How does a protein grip a patch where an exposed isoleucine and proline sit among acidic side chains and arginines? It has to cover the greasy surface without stranding the charges beside it. That was the problem posed by a helix and neighbouring loops on a DUF982 domain-containing protein from Rhizobiaceae.

The target was: MIDRRAELGLWIPRLETILISRGVLSDDGELVAQVGSRFPKDVEDALDGFIENPIELMGLLKICRDACDGRPLSPAVLMAAHLMTREVLQALEAAGAIDFKH

The starting binder was this nanobody: QVQLQESGGGLVQPGGSLRLSCAASGFRFRVFLMSWVRQAPGEGREWVSGITGVDGITDYADSVKGRFTIARDNVKNTLYLLMDSLKSDDTAVYYCAKARKVPDVFALENLGSWGQGTQVTVSS

Modelled complex:
């Protein structure tokens, strides 16, 4: 059995770091009010429709944060959140490495 | 709101040791670069040491390398500074500071929030 909660514990700080640096989240980890219903351009381009809007992203983050806190989640929800987070993180890290290095 | 509370300062003899702590709240502690900064009476602020959030990479001012160790506990949201081989020149108020941005670099000008400080006095 993959320990999905443990992996999310490693991934979520990385994802939060990226989202704060790109102006999607404030320092306390909440959605920046000025973001509204659309991502900043660089984030929107990196996600390329995989997550359509910030509300969907915050829904995913809530599930992942609950997982890291040991709160009850169905196995199906935990698996979906784990897979979605991996894809989101990979997409944002690839774009960030290109943008920040140059 | 960001809160940073330092503790652990005191009076020590030269060659002694202290451990400073900083309790943090109001932000995603694990994500931010954290630093220790000190200020002696009548002098400017001096960056002492820093530690990155996710990667835990550390750096030190040359004046404290090999004597001070920075650490963080991301479960307790606490920053530490272990100070060994203390000298009179280490006498100062020590502040815990949170980086203004993510990602950030080790530099005094990149720090955005500060605690109230804890006094370290090394008797001559």
């Amino acid at each position: 059995m993959i320990d999905r909660r443990a992996e999310l514990g490693l991934w979520i700080p990385r994802l939060e770091t990226i989202l704060i640096s790109r102006g999607v989240l404030s320092d306390d980890g909440e959605l920046v009010a000025q973001v509204g219903s659309r991502f900043p351009k660089d984030v929107e381009d990196a996600l390329d429709g995989f997550i359509e809007n910030p509300i969907e992203l915050m829904g995913l983050l809530k599930i992942c944060r609950d997982a890291c806190d040991g709160r009850p989640l169905s196995p199906a929800v935990l698996m979906a959140a784990h897979l979605m987070t991996r894809e989101v993180l990979q997409a944002l890290e690839a774009a960030g490495a290109i943008d920040f290095k140059h | 709101q960001v809160q940073l509370q330092e503790s652990g300062g005191g009076l020590v003899q030269p060659g002694g040791s202290l451990r400073l702590s900083c309790a943090a709240s109001g932000f995603r502690f694990r994500v931010f670069l954290m630093s220790w900064v000190r200020q002696a009476p009548g002098e400017g602020r001096e960056w002492v040491s820093g530690i990155t959030g996710v990667d835990g990479i550390t750096d030190y001012a040359d004046s404290v390398k090999g004597r001070f160790t920075i650490a963080r506990d991301n479960v307790k949201n606490t920053l530490y500074l272990l100070m060994d081989s203390l000298k009179s020149d280490d006498t100062a108020v020590y502040y815990c500071a949170k980086a203004r941005k993510v990602p950030d670099v080790f530099a005094l000008e990149n720090l955005g929030s500060w605690g109230q400080g804890t006094q370290v006095t090394v008797s001559s």

All structures and binding effects were evaluated in silico, and none was measured. Numbering runs sequentially along each chain, without antibody conventions. Each trial applied swaps to the best nanobody so far, the parent.

## Trial 1: R28Y

In CDR1, Arg28 formed a salt bridge with the target's Glu16 and a backbone hydrogen bond with its Asp27, lying against Asp28 and Gly29, near Arg65. Tyrosine was expected to reduce affinity sharply. No reliable complex emerged, perhaps because a neutral ring could not replace the charge pair.

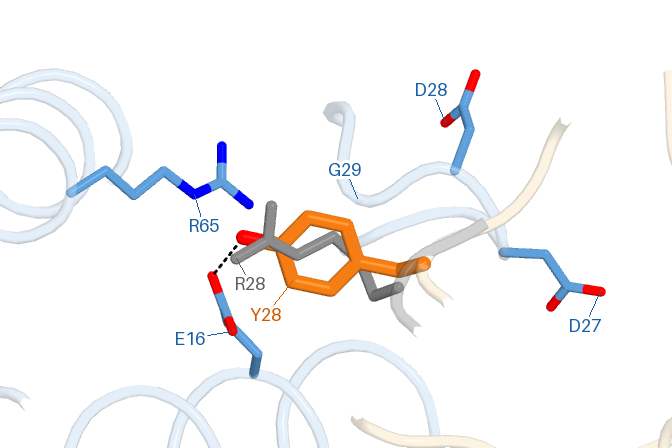
R28Y near target Glu16 and Asp27, with the old side chain gray, the new orange and target residues blue. Here and below, any dashes link polar atoms that lie close in one sampled model; the text goes by what most predictions agree on, which may be fewer bonds.

## Trial 2: P103T/V105R

In CDR3, Pro103 grazed the target's Ser21, while Val105 had no lasting contact. The predicted effect was positive, and this became the parent. Neither new residue held a contact, so the interface offered no explanation.

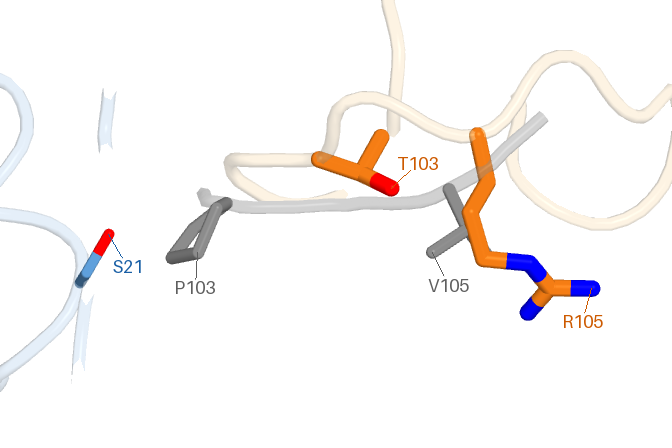
P103T/V105R with target Ser21.

## Trial 3: G26K/D55G

Gly26 in CDR1 brushed the target's Asp28, and Asp55 in CDR2 had no regular partner. The modelled interaction got much weaker, leaving the placement uncertain. Removing one glycine and adding another may have altered either loop's shape.

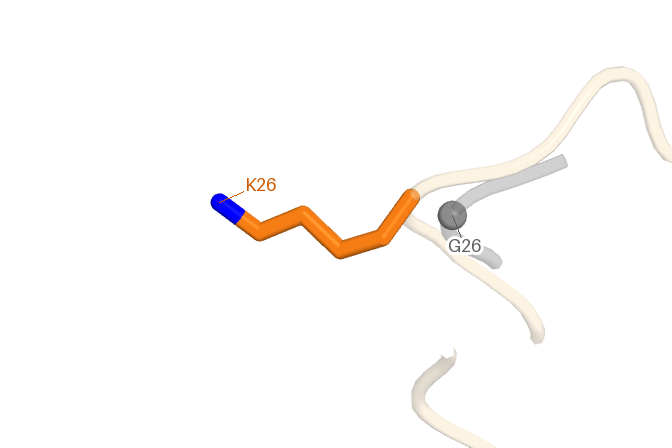
G26K, with no target residue close enough to show.

## Trial 4: V54I/R100L

Val54 in CDR2 rested on the target's Pro13, and Arg100 in CDR3 just reached its Asp27. These swaps were expected to enhance affinity, and both were carried forward. The new residues kept those contacts, while the binder's Arg28 gained packing against target Ile20. A snugger hydrophobic fit was plausible, though neither swap could be credited alone.

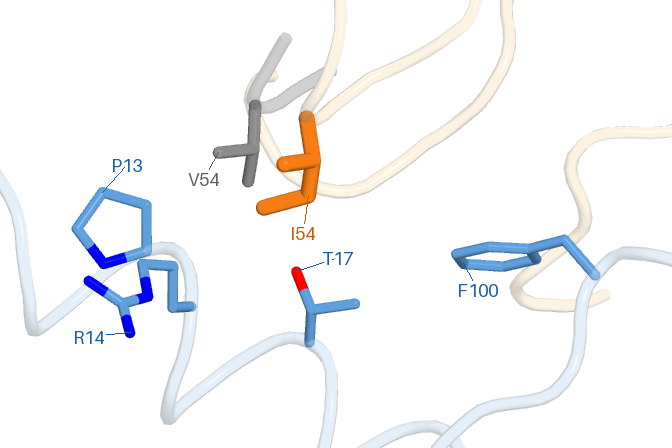
V54I beside target Pro13, Arg14 and Thr17.

## Trial 5: D104E

Asp104 in CDR3 now lay against the target's Phe100. Glutamate was expected to make a far weaker binder. That contact disappeared, as did the one between binder Arg28 and target Ile20. Since the charge was unchanged, the extra length probably disturbed the fit.

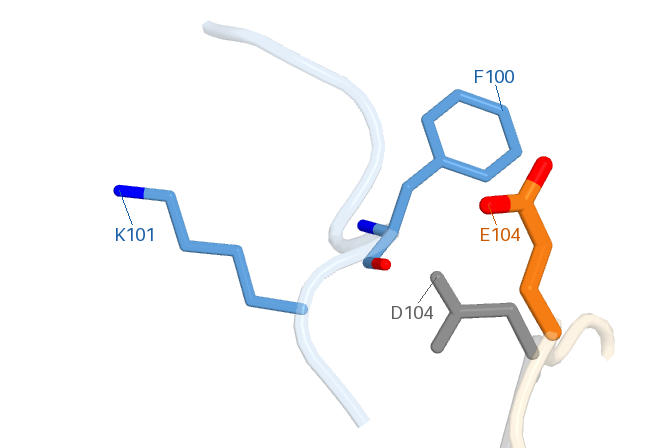
D104E beside target Phe100 and Lys101.

## Trial 6: R28Q

Glutamine replaced Arg28, the ionic partner of the target's Glu16. The predicted effect was strongly negative. Gln28 preserved the packing and backbone bond but offered Glu16 only a hydrogen bond, and the binder's Arg30 took up a salt bridge there. Apparently a charge supplied from elsewhere was no substitute.

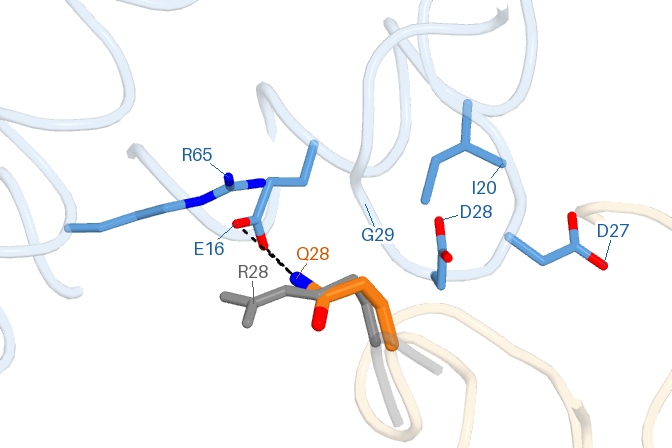
R28Q among target Glu16, Ile20 and Asp27.

## Trial 7: R28K/V31G

Arg28 paired with the target's Glu16, while nearby Val31 nestled against Glu16, Thr17 and Ile20 on the target helix. Affinity was expected to fall steeply, and no dependable binding mode remained. Lysine kept the charge with less reach, and glycine removed the packing side chain; either could have been responsible.

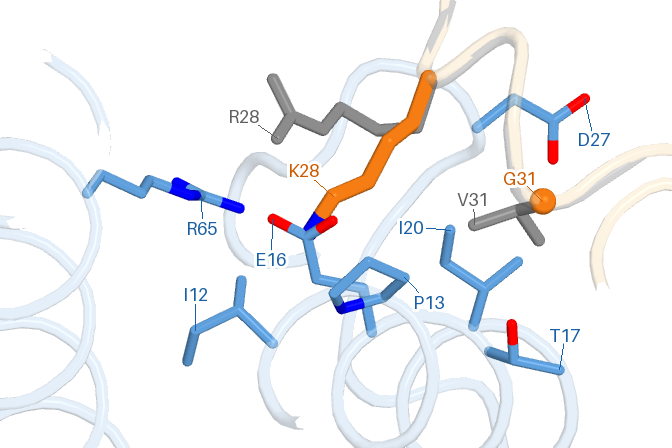
R28K/V31G overlaid on the parent's pose, near target Glu16, Thr17 and Ile20.

## Trial 8: V102P/T103G

In CDR3, Val102 touched the target's Ile20, Ser21 and Phe100, and Thr103 skimmed that same ring. The modelled interaction got weaker. Pro102 met target Thr17 and Ile20, Gly103 held no contact, and the binder's Arg28 and Val31 both lost Ile20. A reshaped CDR3 backbone may have shifted CDR1 too.

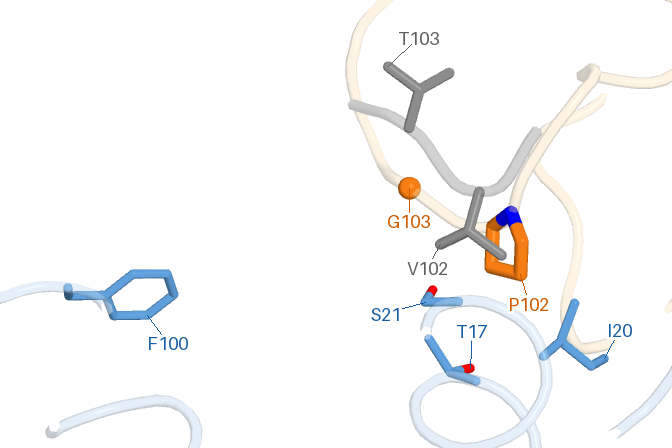
V102P/T103G with target Thr17, Ile20, Ser21 and Phe100.

## Trial 9: V31Q

Here Val31, seated on the target's Glu16, Thr17 and Ile20, changed alone. Glutamine was expected to reduce affinity greatly. The nanobody could not be placed reliably, suggesting that a longer, polar side chain fitted poorly against the helix.

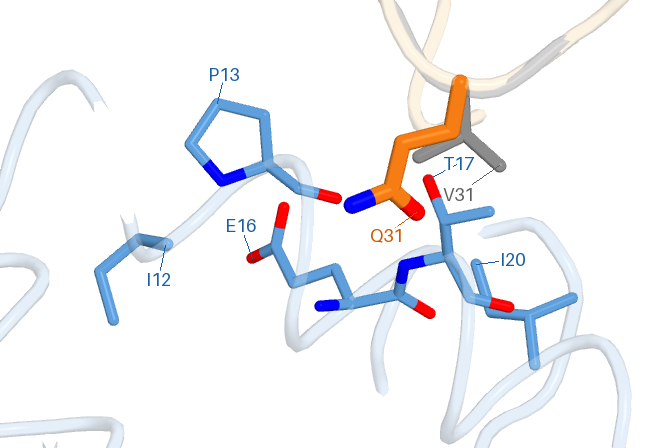
V31Q overlaid on the parent's pose, against target Glu16, Thr17 and Ile20.

## Trial 10: F27K/F32H

Both CDR1 phenylalanines leaned on the target's Asp27, and Phe32 also covered its Ile20. The variant was expected to be a much weaker binder, and its docking was uncertain. Lysine near an aspartate might seem attractive, but losing hydrophobic rings probably cost more.

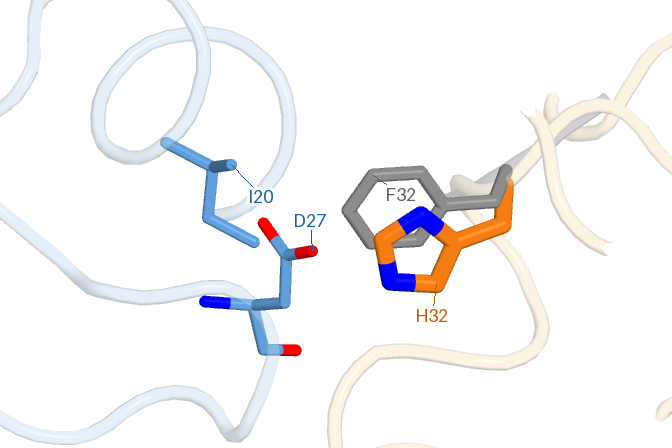
F32H overlaid on the parent's pose, by target Ile20 and Asp27.

## Trial 11: G26D/F32L

Gly26 lay at the edge of the target's Asp28, while Phe32 spanned its Ile20 and Asp27. The predicted effect was heavily negative, with no convincing complex. The new aspartate may have been repelled by the acidic loop, or leucine may have lacked the ring's flat face.

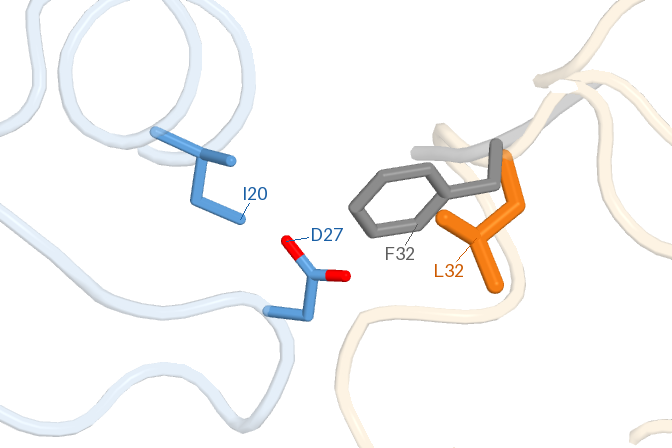
F32L overlaid on the parent's pose, by target Ile20 and Asp27.

## Trial 12: F32Y

This swap added a hydroxyl to the ring resting on the target's Ile20 and Asp27. The modelled interaction became far weaker and lost its defined arrangement. Presumably the hydroxyl lacked either room or a hydrogen-bonding partner.

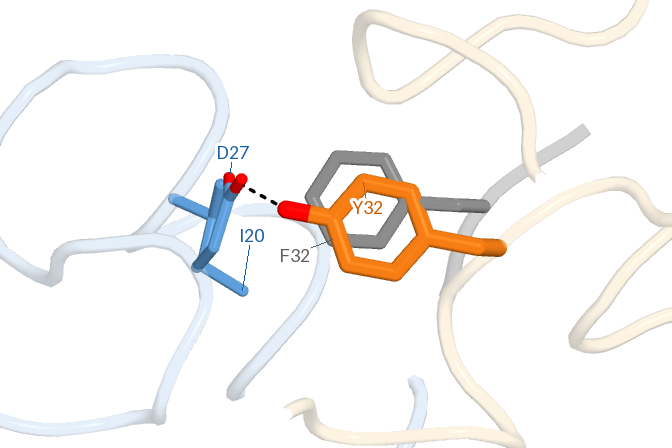
F32Y with target Ile20 and Asp27.

## Trial 13: D104P

Proline replaced Asp104, the neighbour of the target's Phe100. A large drop in affinity was predicted, and no trustworthy geometry remained. Proline restricts the backbone and removes an amide hydrogen, which may have distorted CDR3.

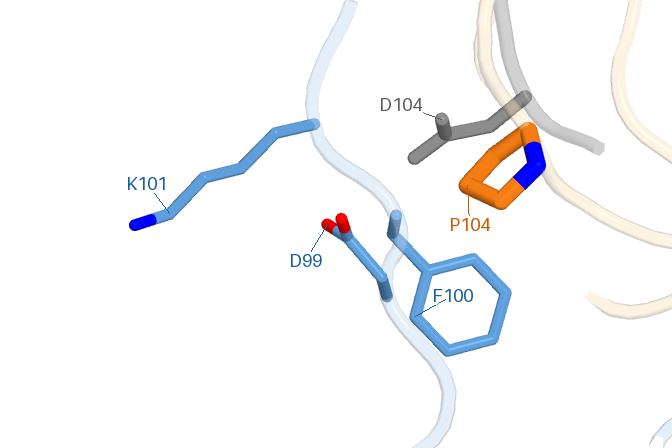
D104P near target Asp99, Phe100 and Lys101.

## Trial 14: R28Q/D104L

Arg28 engaged the target's Glu16, and Asp104 its Phe100. Neutralizing both was expected to give a far weaker binder. The contacts could not be resolved, but R28Q had been costly alone, so leucine's share was unknown.

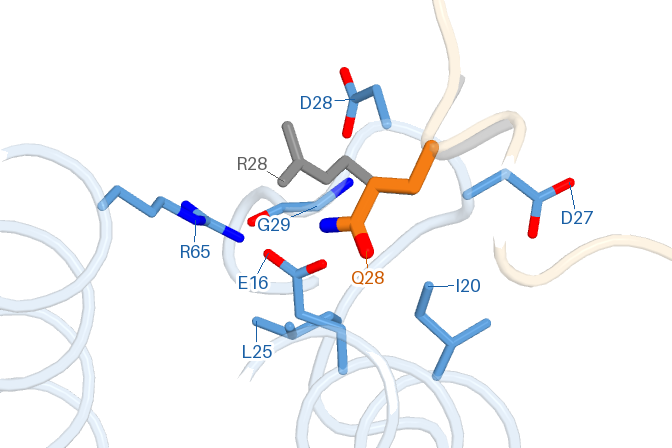
R28Q overlaid on the parent's pose, near target Glu16, Ile20 and Asp27.

## Trial 15: F32K/D104Q

Phe32 sat over the target's Ile20 and Asp27, and Asp104 adjoined its Phe100. The predicted effect was severely negative, without a settled orientation. Putting a charge against isoleucine was a likely burden, although glutamine could also have contributed.

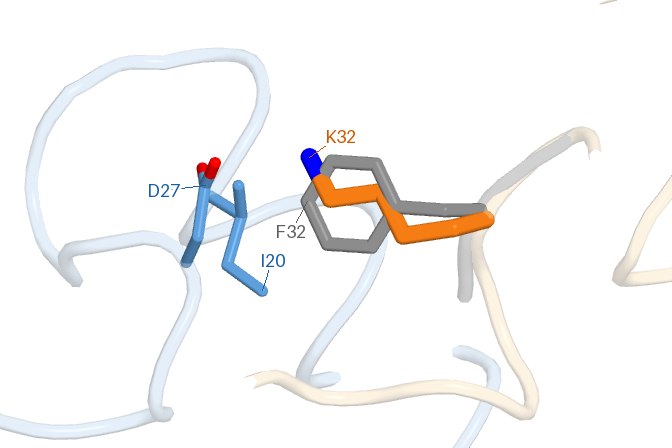
F32K overlaid on the parent's pose, by target Ile20 and Asp27.

## Trial 16: R30E/I54V

Arg30 in CDR1 and Ile54 in CDR2 both pressed on the target's Pro13. These swaps were expected to reduce affinity drastically, and no clear binding mode survived. Earlier parents had docked with Val54, so suspicion fell on glutamate, possibly repelled by target Glu16.

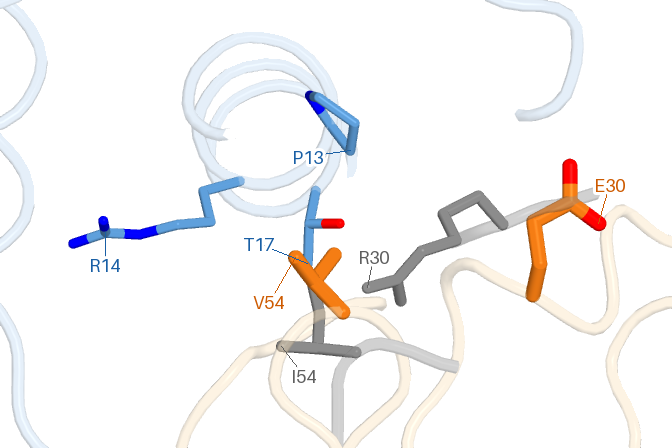
R30E/I54V around target Pro13, Arg14 and Thr17.

## Trial 17: R30V

Arg30, against the target's Pro13, was next swapped alone. The variant was expected to be a stronger binder and became the parent. Val30 kept the same contact, suggesting that a compact hydrophobic group suited the proline ring better than a long, charged one.

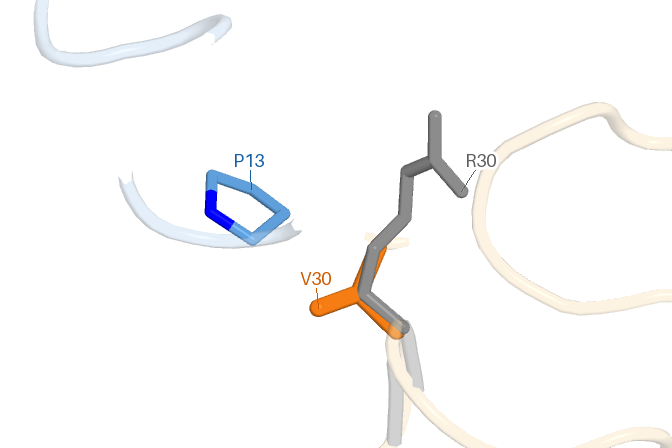
R30V beside target Pro13.

## Trial 18: V31Y/R105S

Val31 fitted against the target's Glu16, Thr17 and Ile20, whereas Arg105 had no persistent contact. The modelled interaction weakened greatly, leaving no credible placement. Crowding by tyrosine seemed likeliest, though an indirect effect of serine remained possible.

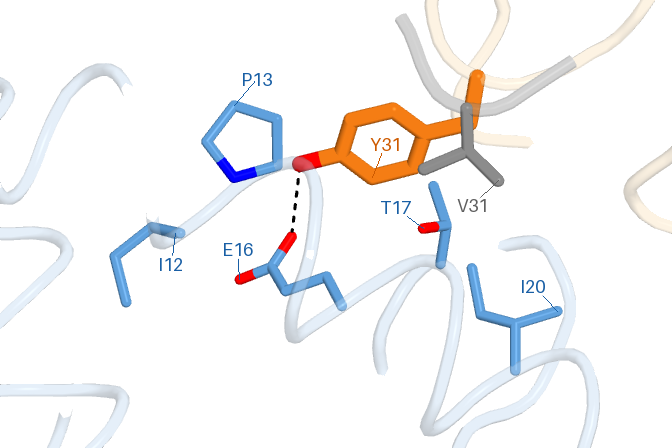
V31Y against target Glu16, Thr17 and Ile20.

## The design and its target

The best design came from trial 17. It carried R30V/V54I/R100L/P103T/V105R and was expected to be a far stronger binder than the start, with a confidently predicted interface.

Its sequence was: QVQLQESGGGLVQPGGSLRLSCAASGFRFVVFLMSWVRQAPGEGREWVSGITGIDGITDYADSVKGRFTIARDNVKNTLYLLMDSLKSDDTAVYYCAKALKVTDRFALENLGSWGQGTQVTVSS

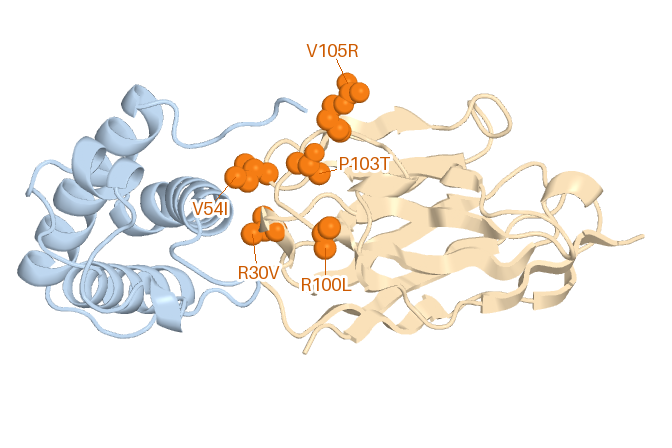
The final complex, with the target pale blue, the binder pale orange and side chains changed from the start as orange spheres.

So what did this target want? The predictions favored an interface centred on CDR1: arginine at 28 to pair with target Glu16, a compact valine at 31 against the helix, and phenylalanine at 32 over target Ile20 and Asp27. Around the target's Pro13, they favored the binder's aliphatic Val30 and Ile54, though only the Val30 swap was tested alone.

In CDR3, they favored Val102 against target Ile20, Ser21 and Phe100, and a short aspartate at 104 beside that ring. The binder's Phe27 and Lys98 also met target Asp27, the lysine through a salt bridge, but neither contribution was isolated.

The things to avoid, by these predictions, were loss of arginine at 28, extra bulk or polarity at 31, even a hydroxyl at 32, a longer acid or proline at 104, and probably a negative charge at 30.